The starting design is a nanobody that lies across the helices and neighboring loops of its target, a DUF6894 domain-containing protein from Microvirga. All structures and binding effects described here are computed predictions rather than measurements.

Target sequence: MARYYFDIHDGAQSVRDDDGAEFDSLDAAVQAATRSAAEIGTIRLGRGDTRDVVIEVRDERSQRVCTVKASMDREREEYYRLSVVG

Starting design: AVQLQASGGGFVQPGGSLRLSCAASGFTFSRYAMGWFRQAPGKEREFVSSISFDGDITNYADSVKGRFTISRDNSKNTVYLQMNSLRAEDTATYYCAKGYSFSDPSLAARWGQGTQVTVSS

Computed backbone of the complex, before any changes:
Amino acid sequence: MARYYFDIHDGAQSVRDDDGAEFDSLDAAVQAATRSAAEIGTIRLGRGDTRDVVIEVRDERSQRVCTVKASMDREREEYYRLSVVG
Amino acid sequence: AVQLQASGGGFVQPGGSLRLSCAASGFTFSRYAMGWFRQAPGKEREFVSSISFDGDITNYADSVKGRFTISRDNSKNTVYLQMNSLRAEDTATYYCAKGYSFSDPSLAARWGQGTQVTVSS
């Protein structure tokens, strides 16, 4: 168990996570951040908002250990893709 | 400091209604999913309902679908739970929580203080 923090960046505003949560591993924290970013991106894409959603995962030493980016592209075919950069 | 204060609990007869409120402060409310959980004495805390950061998408535990409605007002930093057709089995302490995901209740990041709901004849 270790504590990780998810800072959310949506192109217009950044939100620092002061609470964090406990995860069994870094991989578990990254999966949670991925789900969170995908949920935000999906909701926004449904409204025509294609701005990237970025979550920076920080550990207890405030080190950025992973970045998750949900990128959306909407033209005549509605779809999106998710990428992870670590 | 992050605060989540649930209120609106009370005593009610079976078939009755209550509306719970949760006032939030100390964080950017509109960026987080919100949820309701409950815990009866001697039981594990269980998921009741959740709502996406913008209020458009909701989830419910099967035991409360059709009877409970979650909503939020981001201008007032408040999440609500309208509880109708209450049953004795709904008796519990109800907690609101902020989370990173509306679809995965295990991602609740912070719980507030609870409010007691008692359904009894």

Residues are numbered sequentially along each chain, not by an antibody scheme. The binder's CDR1 loop sits beside target Asp10 and Val15, while CDR2 meets the target helix bearing Ile40, Ile43 and Arg47. CDR3 stretches from target Phe6, Asp17 and Asp19 to Ala32, Arg35 and Glu39 on that helix.

Trial 1. Binder Ser101 hydrogen-bonds to target Glu39. Is the substitution S101D predicted to give the target a stronger partner than the starting design?

Result: No, a far weaker one, with no reliable binding pose. Aspartate probably replaces a hydrogen bond with repulsion between two carboxylates. The start remains the working design, the best so far and the basis for the next trial.

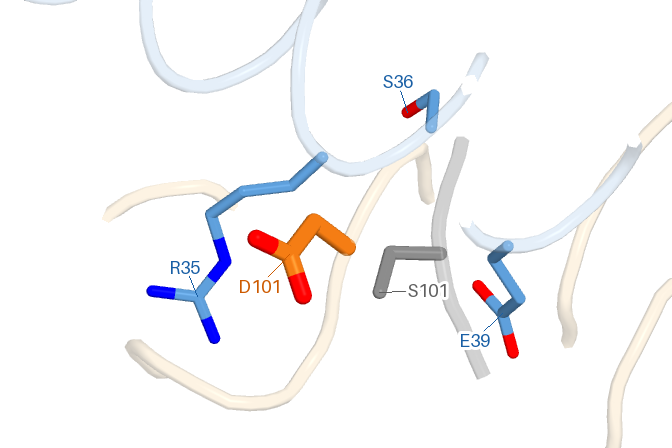
S101D near target Arg35, Ser36 and Glu39, with the old side chain gray, the new one orange and target residues blue. Here and below, any dashes link polar atoms that lie close in one sampled model; a bond that most other predictions lack is treated as absent in the text.

Trial 2. Binder Asp56 forms a salt bridge with target Arg47. What happens to predicted binding in the D56S variant?

Result: It goes up, and D56S enters the working design. Serine gives up the salt bridge and only grazes target Ile43, while binder Arg31 no longer sits near the like-charged target Arg44. That relief, or a better fit for a small side chain, may outweigh the loss.

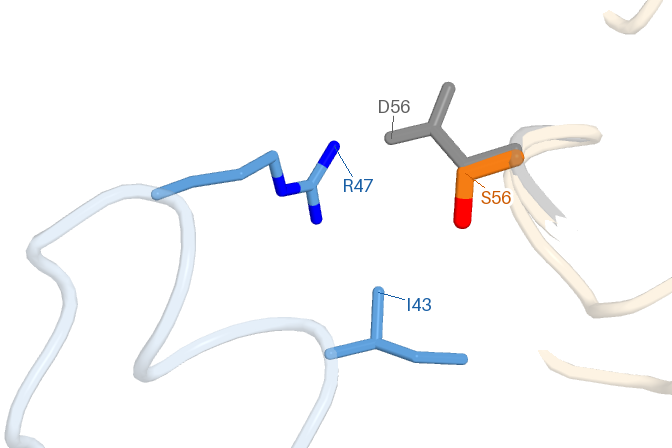
D56S with target Ile43 and Arg47.

Trial 3. Binder Arg31 pairs with target Asp10, hydrogen-bonds to Gln13 and touches Val15; binder Phe53 rests on target Ile40, Ile43 and Arg44. Where does R31Y with F53W stand relative to the working design?

Result: About level in predicted binding, so neither is kept. Tyr31 contacts target Ile8, Asp10, Gln13 and Val15, hydrogen-bonding to Asp10, and Trp53 covers target Glu39, Ile40 and Ile43. Both may be tolerated, or their effects may cancel.

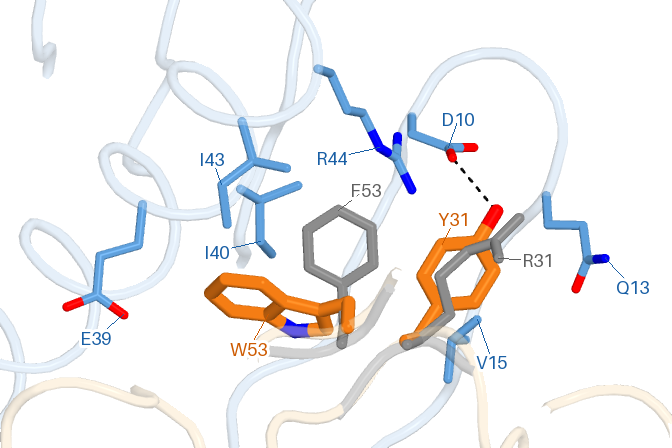
R31Y and F53W with target Asp10, Gln13, Val15, Glu39, Ile40, Ile43 and Arg44.

Trial 4. Binder Ser103 hydrogen-bonds to target Glu39. Is S103G expected to make a stronger partner than the working design?

Result: No, a much weaker one, whose placement is uncertain. Glycine removes the hydroxyl and adds backbone freedom, either of which could unsettle CDR3.

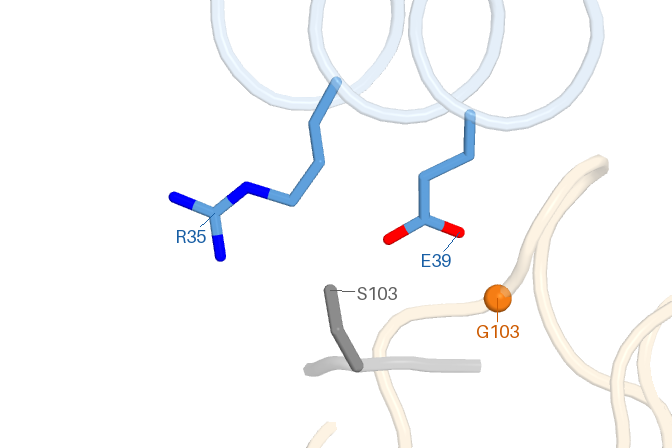
S103G laid onto the earlier design's pose, beside target Arg35 and Glu39.

Trial 5. Binder Tyr32, in CDR1, lies against target Val15. What happens to binding with Y32E?

Result: It is predicted to fall sharply, and no dependable pose emerges. Glutamate presumably suffers from bringing a charge to a nonpolar contact where an aromatic ring fits.

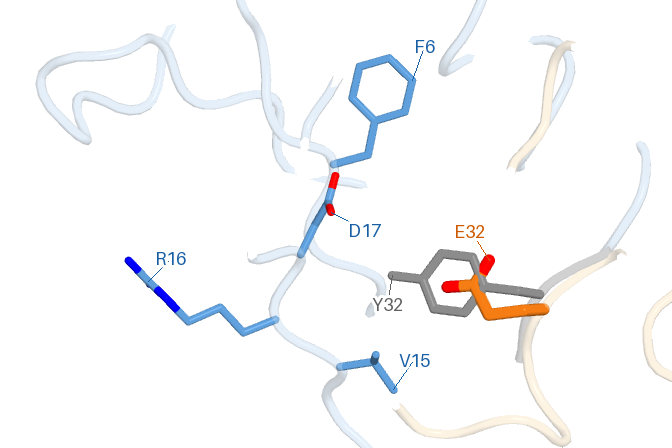
Y32E laid onto the earlier design's pose, near target Phe6, Val15, Arg16 and Asp17.

Trial 6. Binder Asp54 makes a salt bridge with target Arg47. Where does D54R stand against the working design?

Result: Far behind in predicted binding. Arg54 touches target Ile43 and Arg47, but attraction to Arg47 likely turns into repulsion. Binder Phe53 also loses target Arg44, and binder Ile57 loses target Ile43.

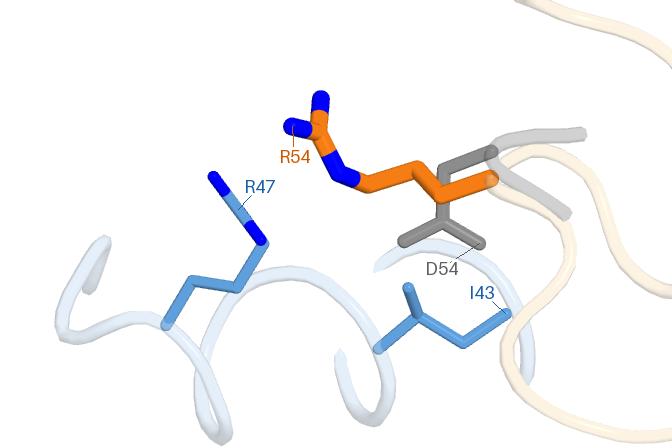
D54R beside target Ile43 and Arg47.

Trial 7. Binder Lys98 forms a salt bridge with target Asp19. Binder Tyr100 lies against target Phe6, Asp17 and Gly20, hydrogen-bonding to the last two and, through its backbone, to Ser36. Do K98R and Y100V together make a stronger predicted partner?

Result: No, a far weaker one that cannot be placed with confidence. Valine probably cannot fill the ring's space, although the arginine may share the blame.

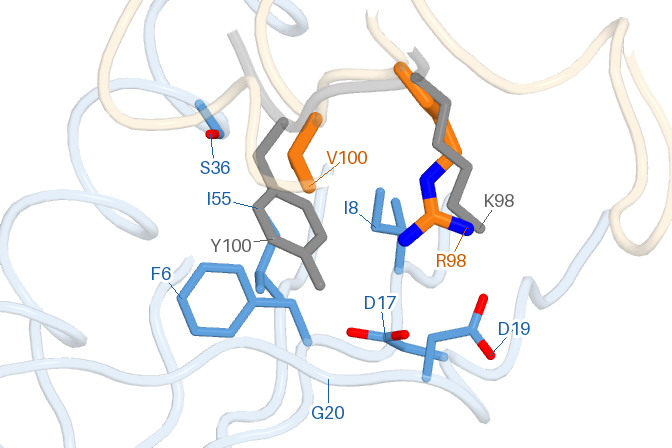
K98R and Y100V amid target residues including Phe6, Asp17, Asp19, Gly20 and Ser36.

Trial 8. Binder Ala108, in CDR3, has no steady contact with the target. What happens to binding in the A108V variant?

Result: It is predicted to rise greatly, and A108V joins D56S in the working design. Valine merely brushes target Ala21. Binder Ser103 gains a backbone hydrogen bond to target Glu39, while binder Lys98 loses its packing against target Asp19. These contacts hardly explain so large a gain; perhaps valine steadies the loop.

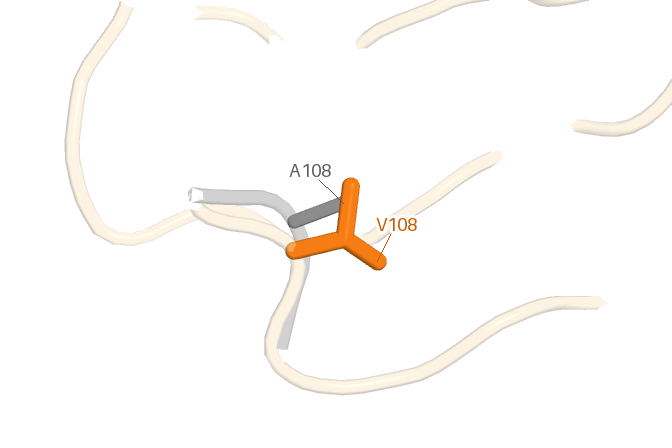
A108V, with no target residue close enough to be drawn.

Trial 9. Binder Phe53 covers target Ile40, Ile43 and Arg44, and binder Val108 just reaches target Ala21. Where does F53W with V108S stand?

Result: Far behind the working design in modelled binding, with no trustworthy pose. Since Trp53 is tolerated alongside R31Y in trial 3, suspicion falls on the loss of valine, but neither substitution is isolated here.

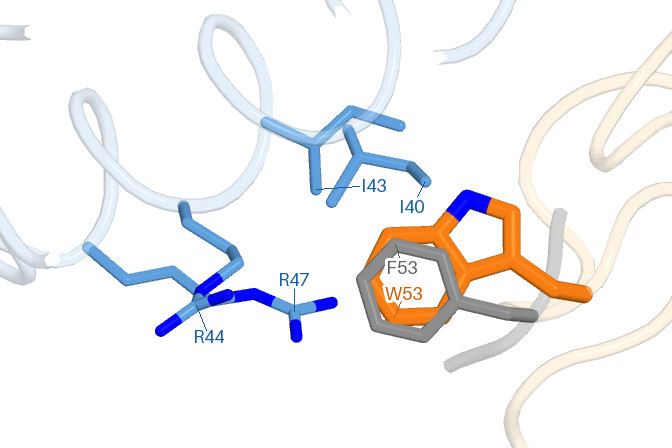
F53W with target Ile40, Ile43, Arg44 and Arg47.

Trial 10. Binder Tyr100 contacts target Phe6, Asp17, Gly20 and Ser36, while binder Ser103 hydrogen-bonds to target Arg35 and Glu39. Are Y100S and S103R together predicted to give the target a stronger partner?

Result: No, a much weaker one, without a settled pose. Losing the ring could leave a gap, and arginine could crowd or repel target Arg35. Their shares cannot be separated.

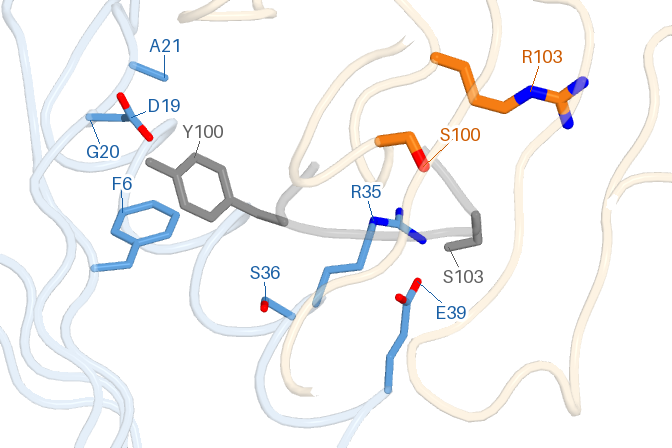
Y100S and S103R laid onto the earlier design's pose, with target residues including Phe6, Gly20, Arg35 and Glu39.

Trial 11. Binder Arg31 has a salt bridge to target Asp10, a hydrogen bond to Gln13, and packing against Gln13 and Val15. What does R31K do to predicted binding?

Result: It stays about the same, and arginine is retained. Lysine preserves the salt bridge and packing, which suggests that the lost hydrogen bond matters little.

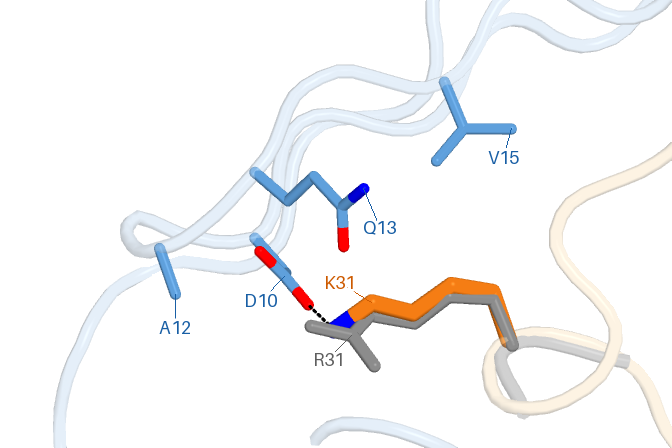
R31K with target Asp10, Ala12, Gln13 and Val15.

Trial 12. Binder Asp54 rests against target Arg47 and pairs with its charge. Where does D54Q stand relative to the working design?

Result: Far behind in computed binding. Glutamine only skims target Arg47, binder Phe53 loses target Arg44, and binder Ser103 loses its hydrogen bond to target Arg35. Even a neutral replacement is costly, so the salt bridge itself appears important.

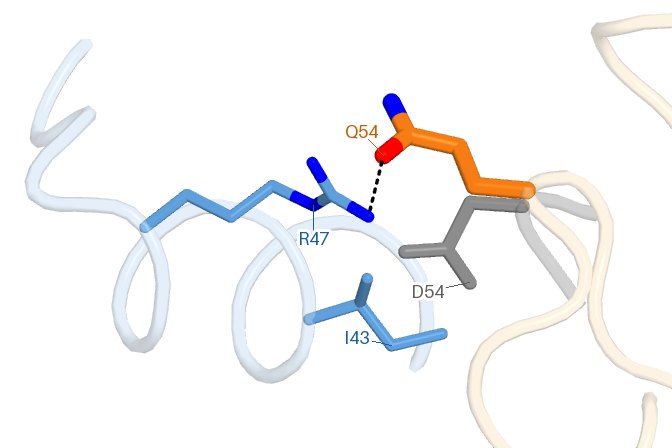
D54Q near target Ile43 and Arg47.

Trial 13. Binder Thr28 touches target Val15. Is T28V expected to make a stronger partner?

Result: No, a roughly equivalent one, so threonine stays. The similarly shaped valine makes the same contact, implying that the hydroxyl adds little.

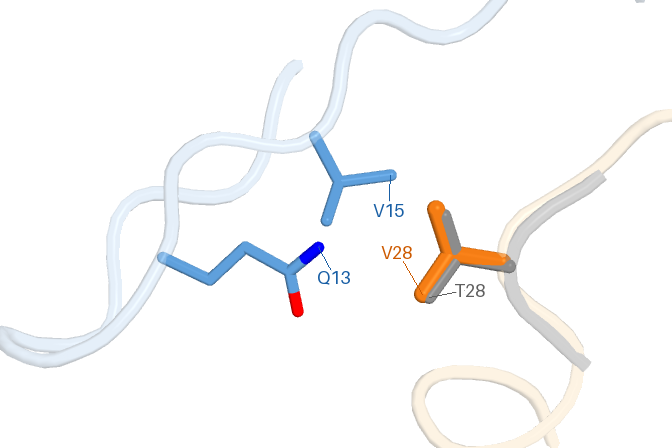
T28V with target Gln13 and Val15.

Trial 14. Binder Phe102 leans on target Glu39 and Ile43, and its backbone hydrogen-bonds to Glu39. What happens to predicted binding with F102L?

Result: It goes down. Leucine keeps both interactions with target Glu39 but misses Ile43. Binder Ser101 loses its contacts with target Arg35 and Glu39, and binder Tyr100 stops packing against target Gly20. The larger ring may help seat its neighbors.

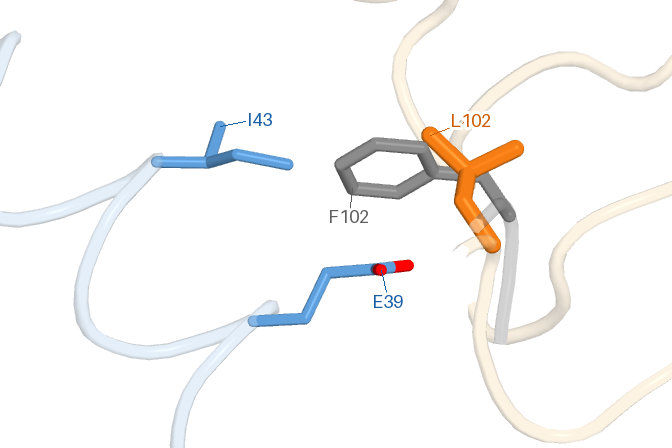
F102L with target Glu39 and Ile43.

Trial 15. F102Q replaces the same binder ring beside target Glu39 and Ile43. Where does this variant stand?

Result: Far behind the working design in predicted binding, and its pose is unresolved. Polar glutamine costs more than leucine, suggesting a need for nonpolar bulk.

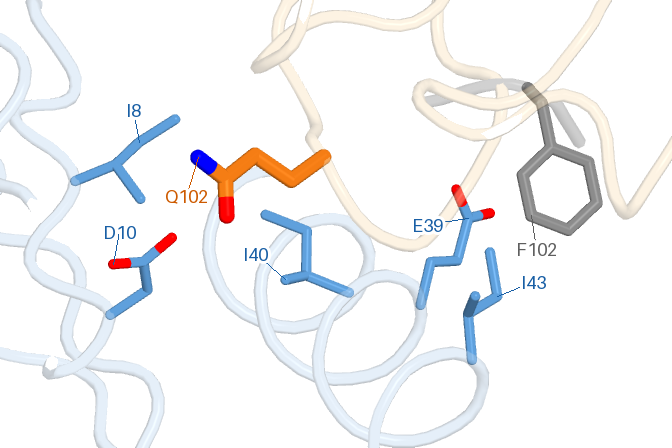
F102Q laid onto the earlier design's pose, near target Ile8, Asp10, Glu39, Ile40 and Ile43.

Trial 16. Binder Leu107 nestles against target Phe23 and Ala32. Does L107Y give the target a stronger predicted partner?

Result: No, a weaker one. Tyrosine keeps target Phe23 but loses Ala32. Also gone are binder Tyr100's packing against target Gly20 and binder Ser103's hydrogen bond to target Arg35. The ring may be too bulky to fit without shifting CDR3.

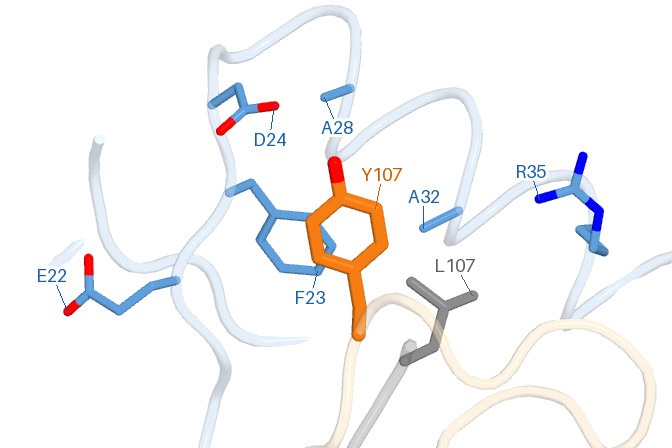
L107Y among target residues including Phe23, Ala28, Ala32 and Arg35.

Trial 17. Binder Arg31 engages target Asp10, Gln13 and Val15, and binder Tyr100 touches target Phe6 while hydrogen-bonding to Asp17, Gly20 and Ser36. What happens to binding when R31L and Y100F are combined?

Result: It is predicted to go up, and both enter the working design. Leu31 lies on target Ile8 and Val15, and Phe100 settles among target Phe6, Ala21, Phe23, Ala32 and Ser36. Binder Leu107 gains target Arg35. Better nonpolar packing plausibly outweighs the costs, which include the old residues' polar bonds, binder Lys98's salt bridge to target Asp19, and binder Arg110 nearing target Arg3. Neither substitution can be credited alone.

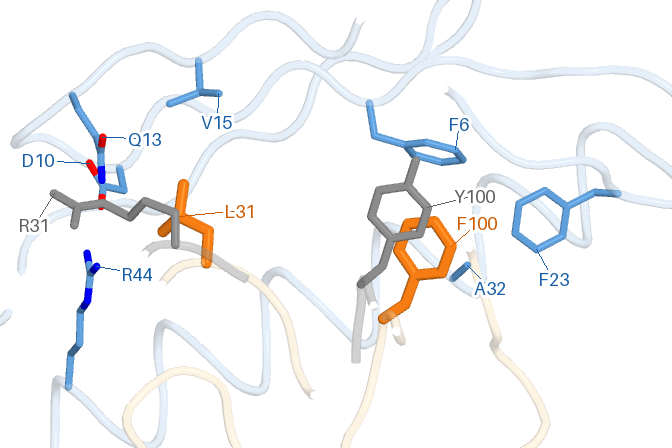
R31L and Y100F with target residues including Phe6, Asp10, Val15, Phe23 and Ala32.

Trial 18. Binder Ser56 makes only glancing contact with target Ile43. Where does S56Q stand against the working design?

Result: Far behind in predicted binding. Glutamine brushes target Arg47 instead. Binder Tyr32 and Phe100 lose target Ile8 and Ser36 respectively, while binder Lys98 and Phe102 regain target Asp19 and Ile43. These mixed changes do not explain the drop, though a preference for a small residue would also fit trial 2.

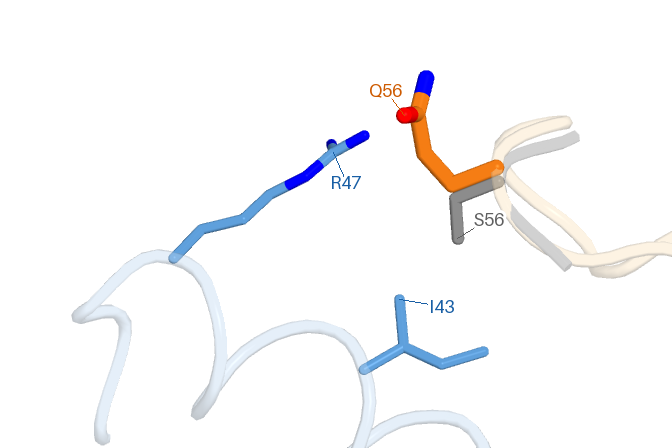
S56Q with target Ile43 and Arg47.

Trial 19. Binder Asp54 holds its salt bridge to target Arg47. Is D54E predicted to make a stronger partner?

Result: No, a far weaker one, lacking a reliable pose. Glutamate keeps the charge but is one methylene longer, so geometry probably matters as well as charge.

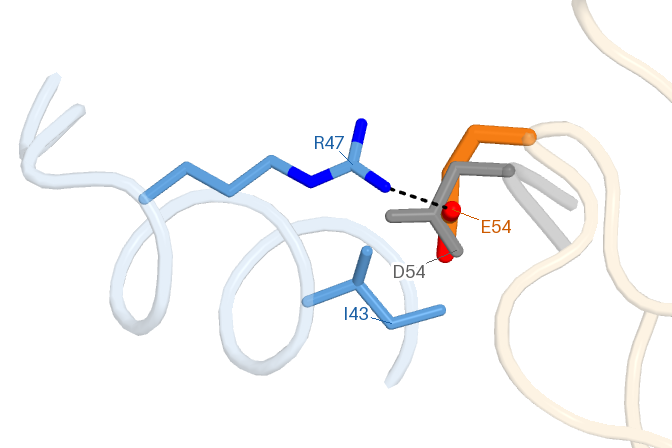
D54E beside target Ile43 and Arg47.

The best design overall is that of trial 17, carrying R31L, D56S, Y100F and A108V. It is predicted to bind far better than the start, with a confidently modelled interface.

Final design: AVQLQASGGGFVQPGGSLRLSCAASGFTFSLYAMGWFRQAPGKEREFVSSISFDGSITNYADSVKGRFTISRDNSKNTVYLQMNSLRAEDTATYYCAKGFSFSDPSLVARWGQGTQVTVSS

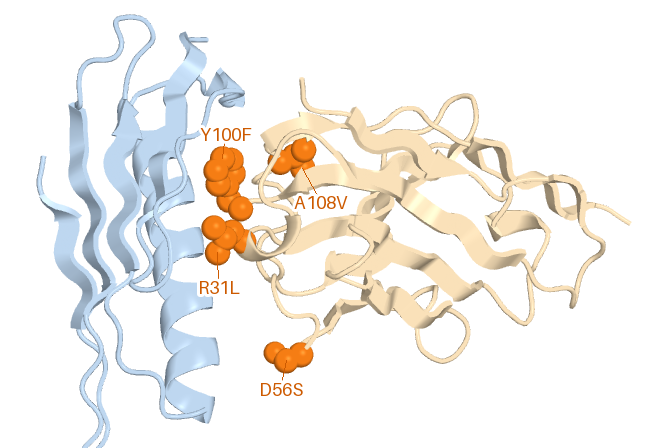
The whole final complex, with the target pale blue, the binder pale orange and the side chains that differ from the start as orange spheres.

Against this target, the predictions favor a CDR3 that combines nonpolar packing with small hydrogen-bonding residues. Binder position 100 appears to suit an aromatic ring facing target Phe6 and Phe23, while 102 prefers phenylalanine, 107 leucine and 108 valine. Binder Ser101 and Ser103 supply hydrogen bonds to target Glu39. Salt bridges from binder Asp104 and Arg110 to target Arg35 and Asp19 respectively are present but untested.

In CDR2, the predictions favor aspartate at 54 opposite target Arg47 and a small serine at 56, with an aromatic ring at 53 covering target Ile40 and Ile43. CDR1 looks more permissive at 28 and 31, with leucine at 31 favored in the company of Phe100. The changes to avoid are acidic residues at binder positions 32 and 101, glycine at 103, a smaller or polar residue at 102, tyrosine at 107, glutamine at 56, and a longer or differently charged side chain at 54.